# Mutations in an antibody Fv against a UPF0033 domain-containing protein

The target is a bacterial UPF0033 domain-containing protein: MSREIRVDKILDVKGLSCPGPTVLTMKALEGMKKGKVLQVIANDTSTRLAIPSLCMNTGYELLEFREDEGTLYFFIKS

The starting Fv, with heavy (HC) and light (LC) chains each numbered sequentially: VH: QVQLVQSGAEVKKPGASVKVSCKASGYTFTDSEINWVRQAPGQGLEWMGDIYPDDGDTQYDKKFQGRVTMTRDTSISTAYMELSRLRSDDTAVYYCAREQATRYHDKIDIVWGQGTTVTVSS VL: DIQMTQSPSFLSASVGDRVTITCRASQGIGRSLAWYQQKPEKAPKRLIYAASNLESGVPSRFSGSGSGTEFTLTISSLQPEDFATYYCQQDFGQGVTFGQGTKLEIK

Predicted complex (target, then binder):
């Protein structure tokens, strides 16, 4: 059963390569109130592993990941 | 058509409070956050805070913490901003703005209210 | 707290001129920057989002560039309707911060 995820903030890191997307994702999450949802939009393929690893290491919940035609979308509960 | 309609102009004395309303139409009120921004005469834009209408959760700029309260009434799709202990430098136009992010889009949609002039004078 | 500083604060130019307005963030904000235009007694109108993406219906003479801490808005050939005040705005951190504005006046 899919749940519609509300997006509270968008972080567009297309065009950036490692470590830019991960560093900015961490900084954005640190600046958000708890329980809000960050959508991260990336196109560096290293983010496929790096952002889920960031979530595991920090305890932020990765709600959803989708990859579509080279664009990666991550939904992270802060 | 998304629209935000604000309450009318207010004239207040120092020390009083003002409550500005922002009535939303054309979208599901609880789906989008409402921001409040003010602008003193001849000055720039100043963000005051936001509210998420679904749970009423708020965030205030440090400058206004302790003096501002943002609320909403979901039954009439209306957000409110109340500023207390008014002083002359609170004279400004106060705007509400609706922001909505959408899944799989890189753009936050934004719609502004028409503004509410609040004049604080003795 | 993320501070946004615009330069110049005032700019005088003629129709047809190329104009560049700069915005600096006090810390890195990636591409989390928007540009707004405001005319007297009107609500602000967003021109550019995510540093360089043009809003629908905004003329192509407007362009934005930059990332990190330094951003520019460029108007390639000024038109009479472009005389307004321009604001940059970040939404990377907690809350929102506007630059102090750049008033663009007719020479």
């Amino acid at each position: 059963m899919s749940r519609e995820i509300r997006v509270d903030k968008i972080l567009d890191v297309k065009g950036l390569s490692c470590p830019g997307p991960t560093v900015l994702t961490m900084k954005a999450l640190e600046g958000m109130k708890k329980g809000k949802v960050l959508q991260v939009i990336a196109n560096d393929t290293s983010t496929r592993l790096a952002i889920p690893s960031l979530c595991m290491n920090t305890g932020y919940e990765l709600l959803e990941f989708r990859e579509d035609e080279g664009t990666l979308y991550f939904f992270i509960k802060s | 058509q998304v629209q935000l309609v604000q309450s009318g102009a207010e004239v207040k004395k120092p020390g009083a409070s003002v409550k500005v309303s922002c009535k939303a139409s054309g979208y599901t009120f609880t789906d989008s956050e409402i921001n409040w921004v003010r602008q003193a005469p001849g000055q720039g834009l100043e963000w005051m805070g936001d509210i998420y209408p679904d749970d009423g959760d708020t965030q205030y700029d440090k400058k206004f913490q302790g003096r501002v309260t943002m609320t909403r009434d979901t039954s009439i799709s209306t957000a409110y901003m109340e500023l207390s202990r008014l002083r002359s430098d609170d004279t400004a136009v106060y705007y509400c703005a609706r922001e909505q992010a959408t899944r799989y889009h890189d753009k936050i949609d934004i719609v502004w209210g028409q503004g509410t002039t609040v004049t604080v004078s003795s | 707290d993320i501070q946004m500083t615009q330069s110049p604060s005032f700019l005088s130019a003629s129709v047809g001129d190329r104009v560049t307005i700069t915005c600096r963030a006090s810390q890195g904000i990636g591409r989390s920057l928007a540009w707004y235009q405001q005319k007297p007694e009107k609500a602000p109108k967003r021109l550019i989002y995510a540093a360089s993406n043009l809003e629908s219906g905004v003329p192509s003479r407007f362009s934005g560039s930059g990332s990190g801490t330094e951003f520019t808005l460029t108007i390639s050939s000024l038109q009479p309707e472009d005389f307004a005040t321009y604001y940059c705005q970040q939404d990377f951190g907690q809350g929102v911060t506007f630059g102090q504005g750049t008033k663009l006046e007719i020479k």

All structures and binding effects here are computed predictions, not measurements.

Step 1. HC D106W replaces a CDR-H3 aspartate that forms a salt bridge with target K14 and lies near target D12. The predicted effect on binding is strongly detrimental. The variant has no reliable pose, but tryptophan is probably too bulky for this charged spot.

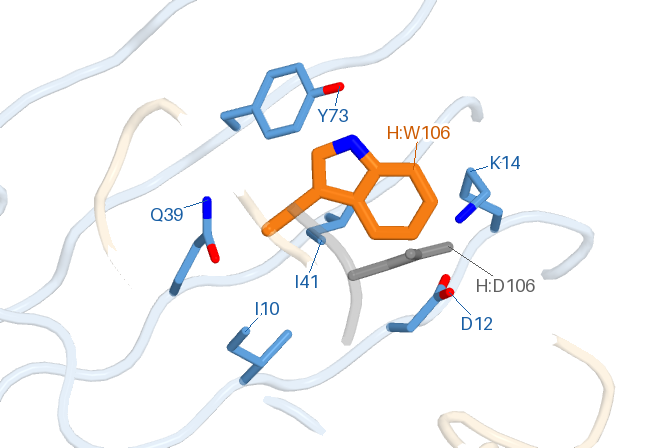
HC D106W, with the old side chain gray, the new one orange, and target residues including D12 and K14 blue. The close-ups each come from a single predicted structure, whose polar contacts are dashed; a bond that most other predictions lack is treated as absent in the text.

Step 2. HC E33K, HC R103F and LC F92Y come together. HC E33 has no stable contact, HC R103 pairs with target E64 and rests on I5, V7 and F75, and LC F92 lies against target L11, L24, K27 and A28. Under these mutations, the interface is predicted to weaken. HC K33 only grazes target D8, HC F103 loses the salt bridge, and LC Y92 hydrogen-bonds to the target L24 backbone but leaves K27 and A28. HC Y104 also loses contacts, so several causes are plausible.

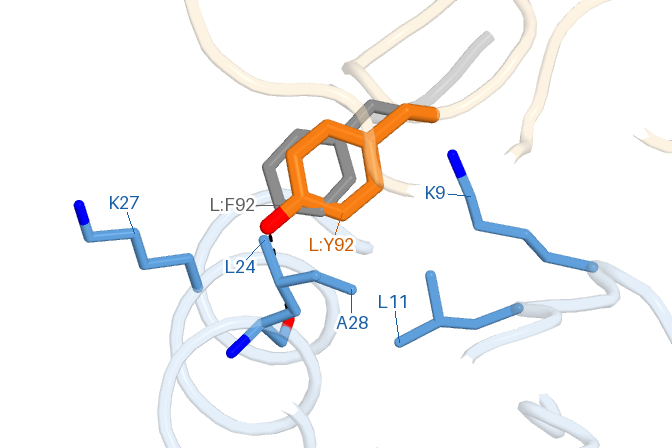
LC F92Y beside target L11, L24, K27 and A28.

Step 3. HC R103E reverses the charge facing target E64, while HC K107L and LC G30S change residues that graze target I10 and L24, respectively. Binding is expected to fall sharply relative to the incumbent. No dependable pose emerges; repulsion from target E64 is one possible cause.

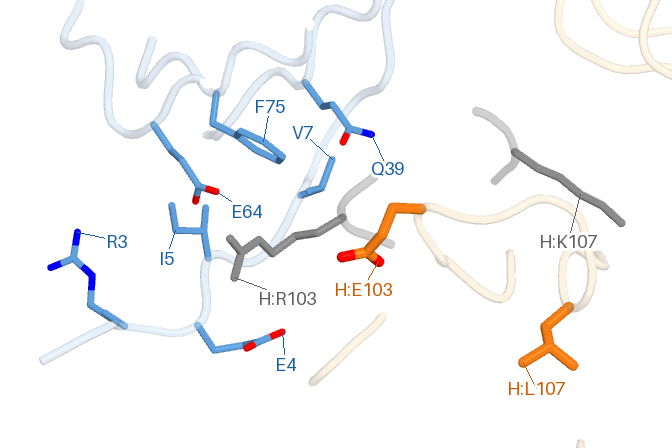
HC R103E and K107L overlaid on the earlier pose, near target I5, V7, E64 and F75.

Step 4. HC T58V, HC Y104W and LC D91S alter residues with backbone hydrogen bonds to target K33, Q39 and K9, respectively. HC Y104 also hydrogen-bonds to target E64 and sits against R66, Y73 and F75. Under these mutations, predicted binding is worse. The pose is uncertain, and although losing the tyrosine hydroxyl may matter, that change is not isolated.

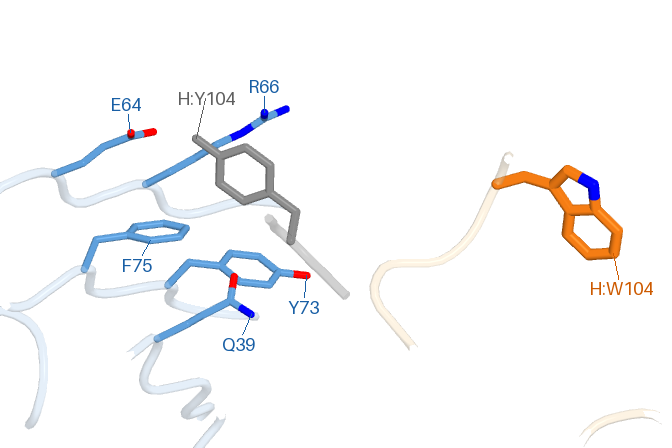
HC Y104W overlaid on the earlier pose, among target E64, R66, Y73 and F75.

Step 5. HC R103E now alone replaces the arginine paired with target E64. In the prediction, it hurts binding badly. There is no trustworthy pose, but setting one acid against another probably turns attraction into repulsion, which could suffice to explain step 3.

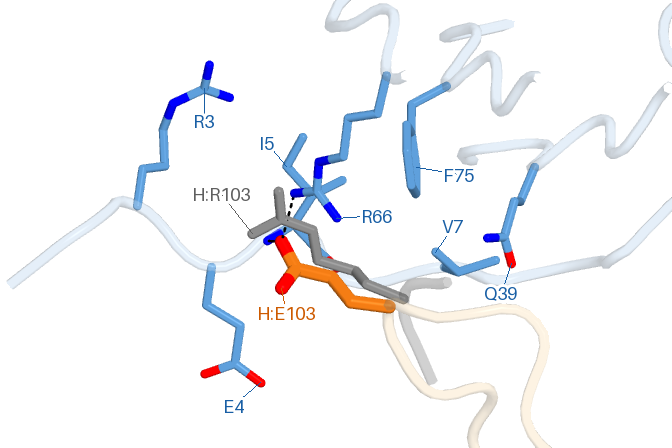
HC R103E near target E4, I5, V7 and F75.

Step 6. HC A101F enlarges a CDR-H3 alanine that touches target V7 and I10. If you make this mutation, predicted binding goes down. Phenylalanine reaches the same strand residues and no others, suggesting extra bulk without useful packing.

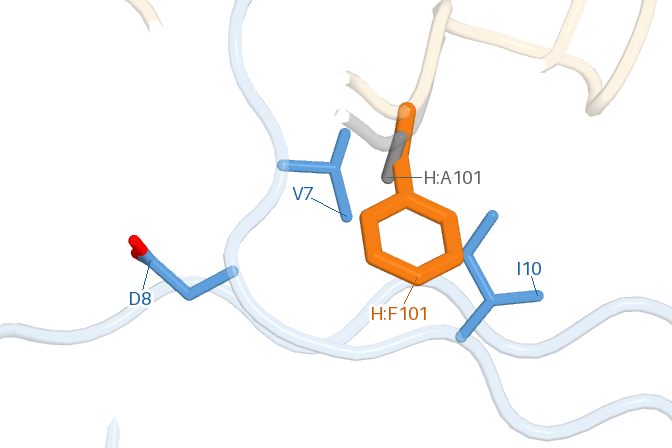
HC A101F beside target V7, D8 and I10.

Step 7. HC D55I replaces a CDR-H2 aspartate that forms a salt bridge with target K36. The predicted effect is favorable, and the variant replaces the starting design as incumbent. Isoleucine makes no lasting contact, and HC D57 stops packing against target K36. The contacts do not explain the gain.

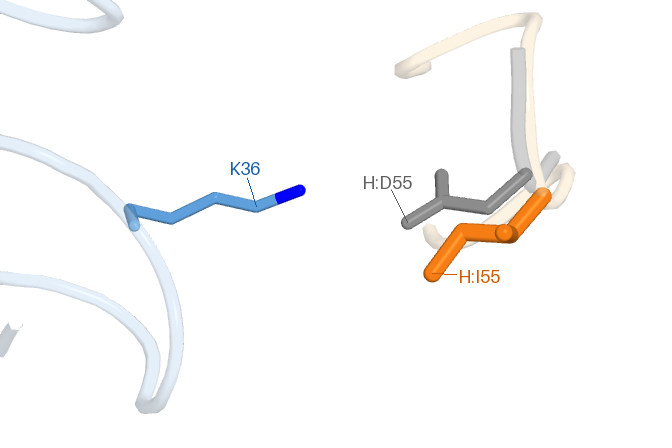
HC D55I near target K36.

Step 8. HC S32D adds a charge at a CDR-H1 position with no stable target contact. Under this mutation, the modelled interface becomes much weaker. The aspartate only brushes target R6. HC D31 gains a backbone hydrogen bond to that arginine, and HC E33 and D50 pair with target K33. However, HC D54 and D57 lose their bridges to target R6 and K36, and HC T58 its bond to target K33. The added acid may rearrange this network unfavorably.

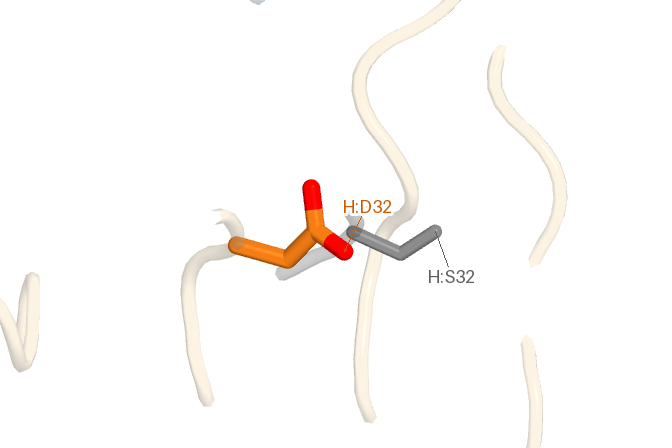
HC S32D, with no target residue close enough to draw.

Step 9. HC A101P, HC H105Y and LC Q94L change, in order, the alanine on target V7 and I10, a histidine with a backbone hydrogen bond to target Q39, and a glutamine against target G31. Binding is expected to drop far below the incumbent's. The pose is unresolved; proline might distort CDR-H3, but any of the three could be responsible.

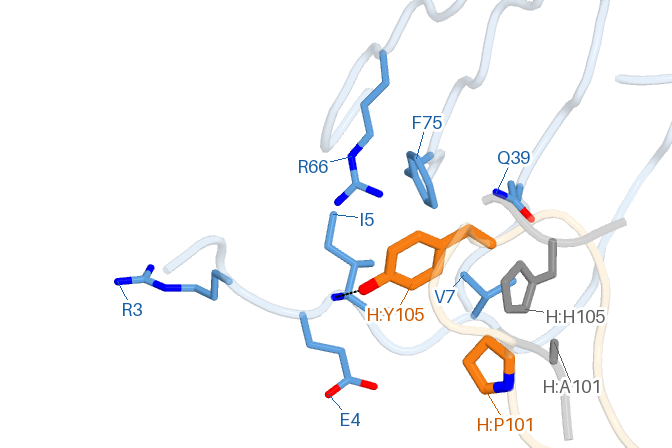
HC H105Y and A101P, with target residues including V7, Q39 and F75.

Step 10. HC Y52D replaces a ring lying on target D8 and K36, HC I55D restores an acid where isoleucine makes no stable contact, and LC Q94R changes the residue against target G31. Under this combination, predicted binding is far worse. No reliable pose shows why, though undoing step 7 or placing arginine near target K33 could contribute.

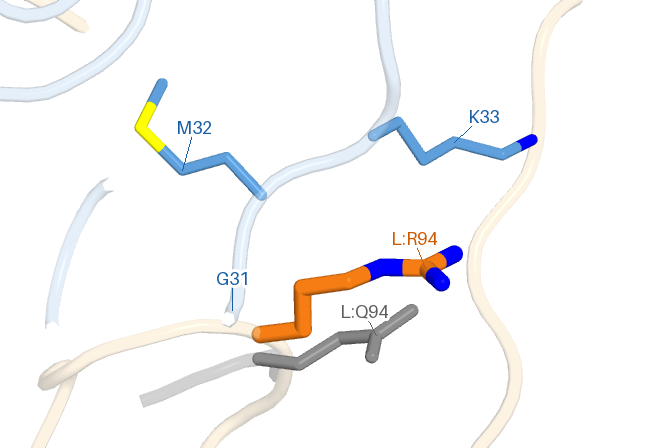
LC Q94R overlaid on the earlier pose, near target G31, M32 and K33.

Step 11. LC S32M lengthens a CDR-L1 serine that just reaches target L11. When modelled, it hurts binding greatly. The variant cannot be placed with confidence, possibly because methionine lacks room here.

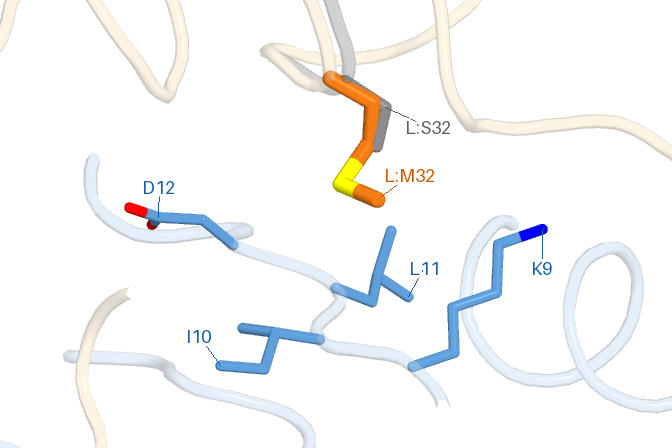
LC S32M beside target K9, I10, L11 and D12.

Step 12. HC Y52D alone removes the CDR-H2 ring from target D8 and K36. With this mutation, predicted binding goes up, and the variant becomes the incumbent. The aspartate bridges target R6 and K36, which probably outweighs its closeness to target D8. HC T30 gains a backbone hydrogen bond to target R6 and HC D50 a bridge to target K33, while HC D54 and T58 lose their links to those residues. The loss in step 10 therefore seems to depend on its other mutations.

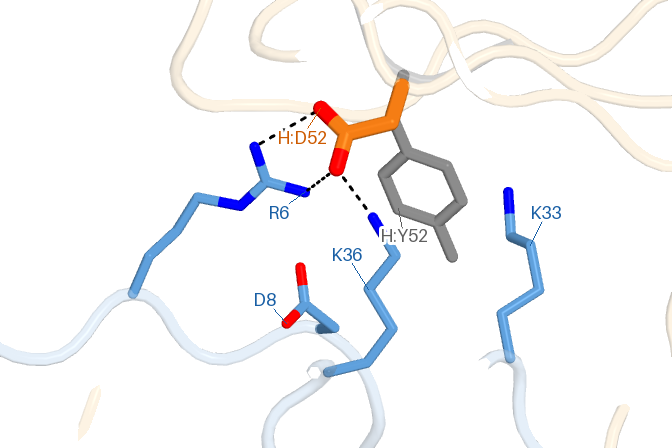
HC Y52D among target R6, D8, K33 and K36.

Step 13. HC D31H, HC I108M and LC Q94A come together. HC D31 grazes target R6, HC I108 rests on target I10, and LC Q94 by now only brushes target G31. The computed effect is favorable, and all three carry forward. HC H31 makes a backbone hydrogen bond to target R6, HC M108 stretches along target V7 through I10, and LC A94 settles against target G31, although HC D106 loses its bridge to target K14. Flexible methionine may suit the strand, but no single mutation can take the credit.

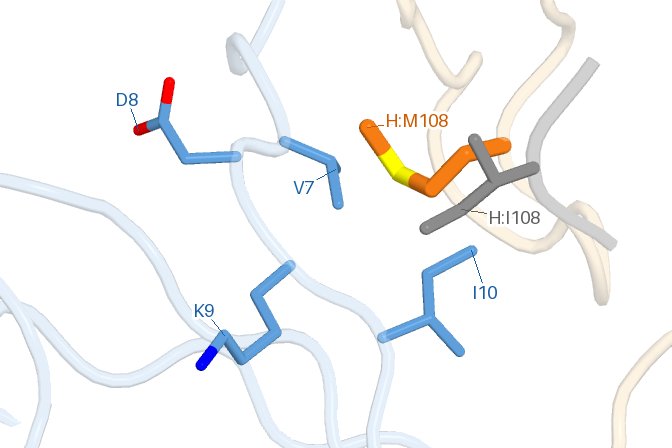
HC I108M beside target V7, D8, K9 and I10.

Step 14. HC A101Y puts a ring in place of the alanine on target V7 and I10. The interface is predicted to become weaker. Tyrosine also reaches target D8 and K9, but HC M108 leaves target V7 and HC H31 loses its bond to target R6. As with phenylalanine, the ring probably crowds a site suited to a small residue.

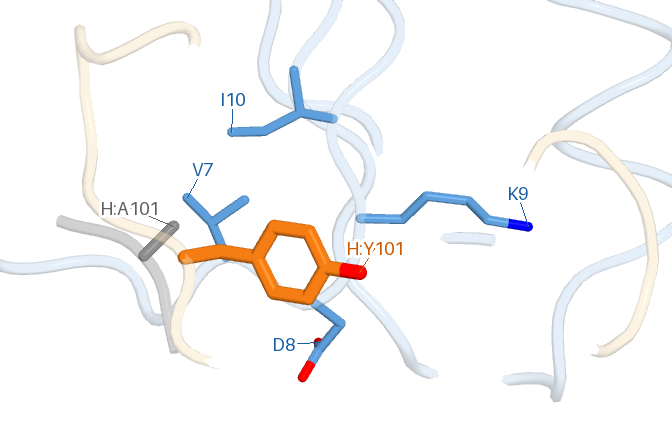
HC A101Y beside target V7, D8, K9 and I10.

Step 15. LC F92H changes the CDR-L3 ring lying between target L11 on a strand and L24, K27 and A28 on a helix. Binding is expected to decrease steeply relative to the incumbent. No clear pose results; smaller, more polar histidine likely fits this largely hydrophobic patch poorly.

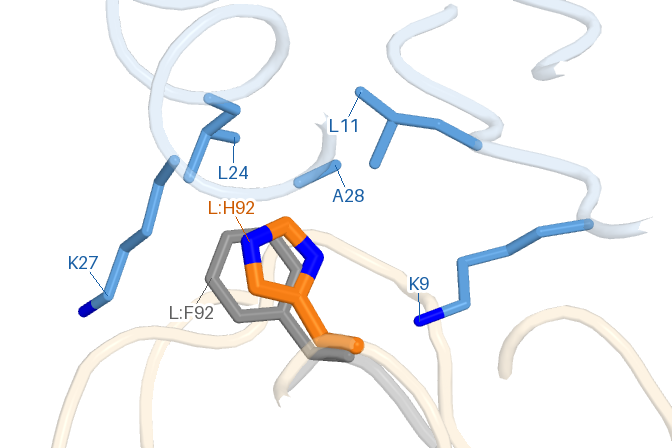
LC F92H among target L11, L24, K27 and A28.

Step 16. HC D52Q neutralizes the aspartate bridging target R6 and K36. Under this mutation, modelled binding is much worse. Glutamine still touches target K36 but forms neither bridge, and HC T30 and H31 lose their bonds to target R6. New bridges from HC E33 and D54 apparently do not compensate. Since aspartate outperforms both tyrosine and glutamine, its charge probably matters.

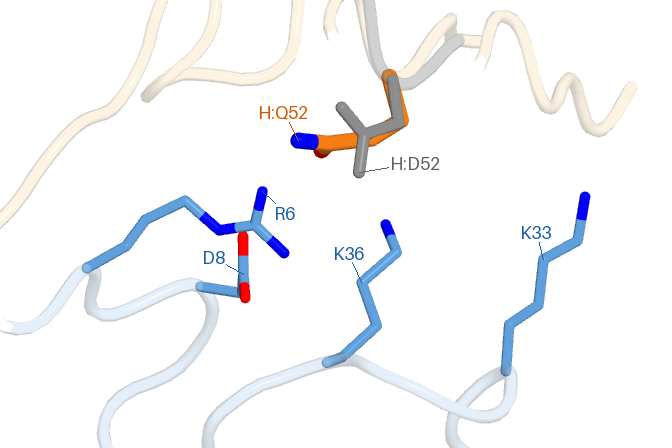
HC D52Q among target R6, D8, K33 and K36.

The best design carries HC D31H, Y52D, D55I and I108M with LC Q94A, has a confidently modelled interface, and is predicted to bind far better than the start: VH: QVQLVQSGAEVKKPGASVKVSCKASGYTFTHSEINWVRQAPGQGLEWMGDIDPDIGDTQYDKKFQGRVTMTRDTSISTAYMELSRLRSDDTAVYYCAREQATRYHDKMDIVWGQGTTVTVSS VL: DIQMTQSPSFLSASVGDRVTITCRASQGIGRSLAWYQQKPEKAPKRLIYAASNLESGVPSRFSGSGSGTEFTLTISSLQPEDFATYYCQQDFGAGVTFGQGTKLEIK

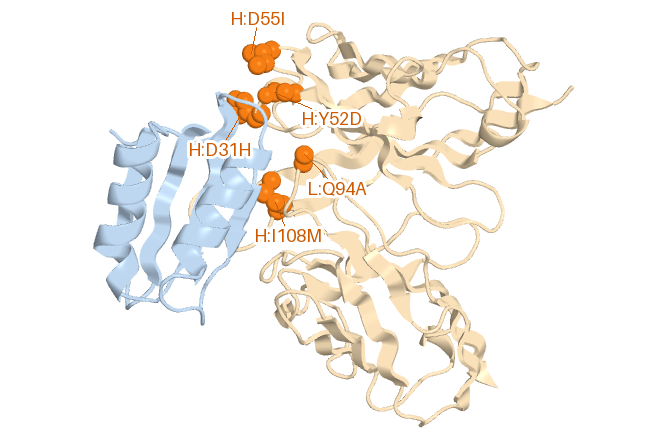
The final complex, with the target pale blue, the binder pale orange, and side chains that differ from the start as orange spheres.

For the target's basic R6, K33 and K36, the predictions favor well-placed acids, notably HC D52 supported by HC E33, D50 and D57. They favor keeping HC R103 and Y104, which combine polar bonds to target E64 with packing around target F75, and a hydrophobic ring at LC 92 between the target's strand and helix. Backbone hydrogen bonds tie CDR-H3 to target Q39 and CDR-L3 to target K9. Along target V7 to I10, they prefer a small alanine at HC 101, with methionine at HC 108 favored as part of a set with HC H31 and LC A94.

The predictions disfavor aromatic rings at HC 101, tryptophan at HC 106, methionine at LC 32, histidine at LC 92 and glutamate at HC 103. Acid placement appears to matter more than total charge, since aspartate is favored at HC 52 but disfavored at HC 32 and HC 55.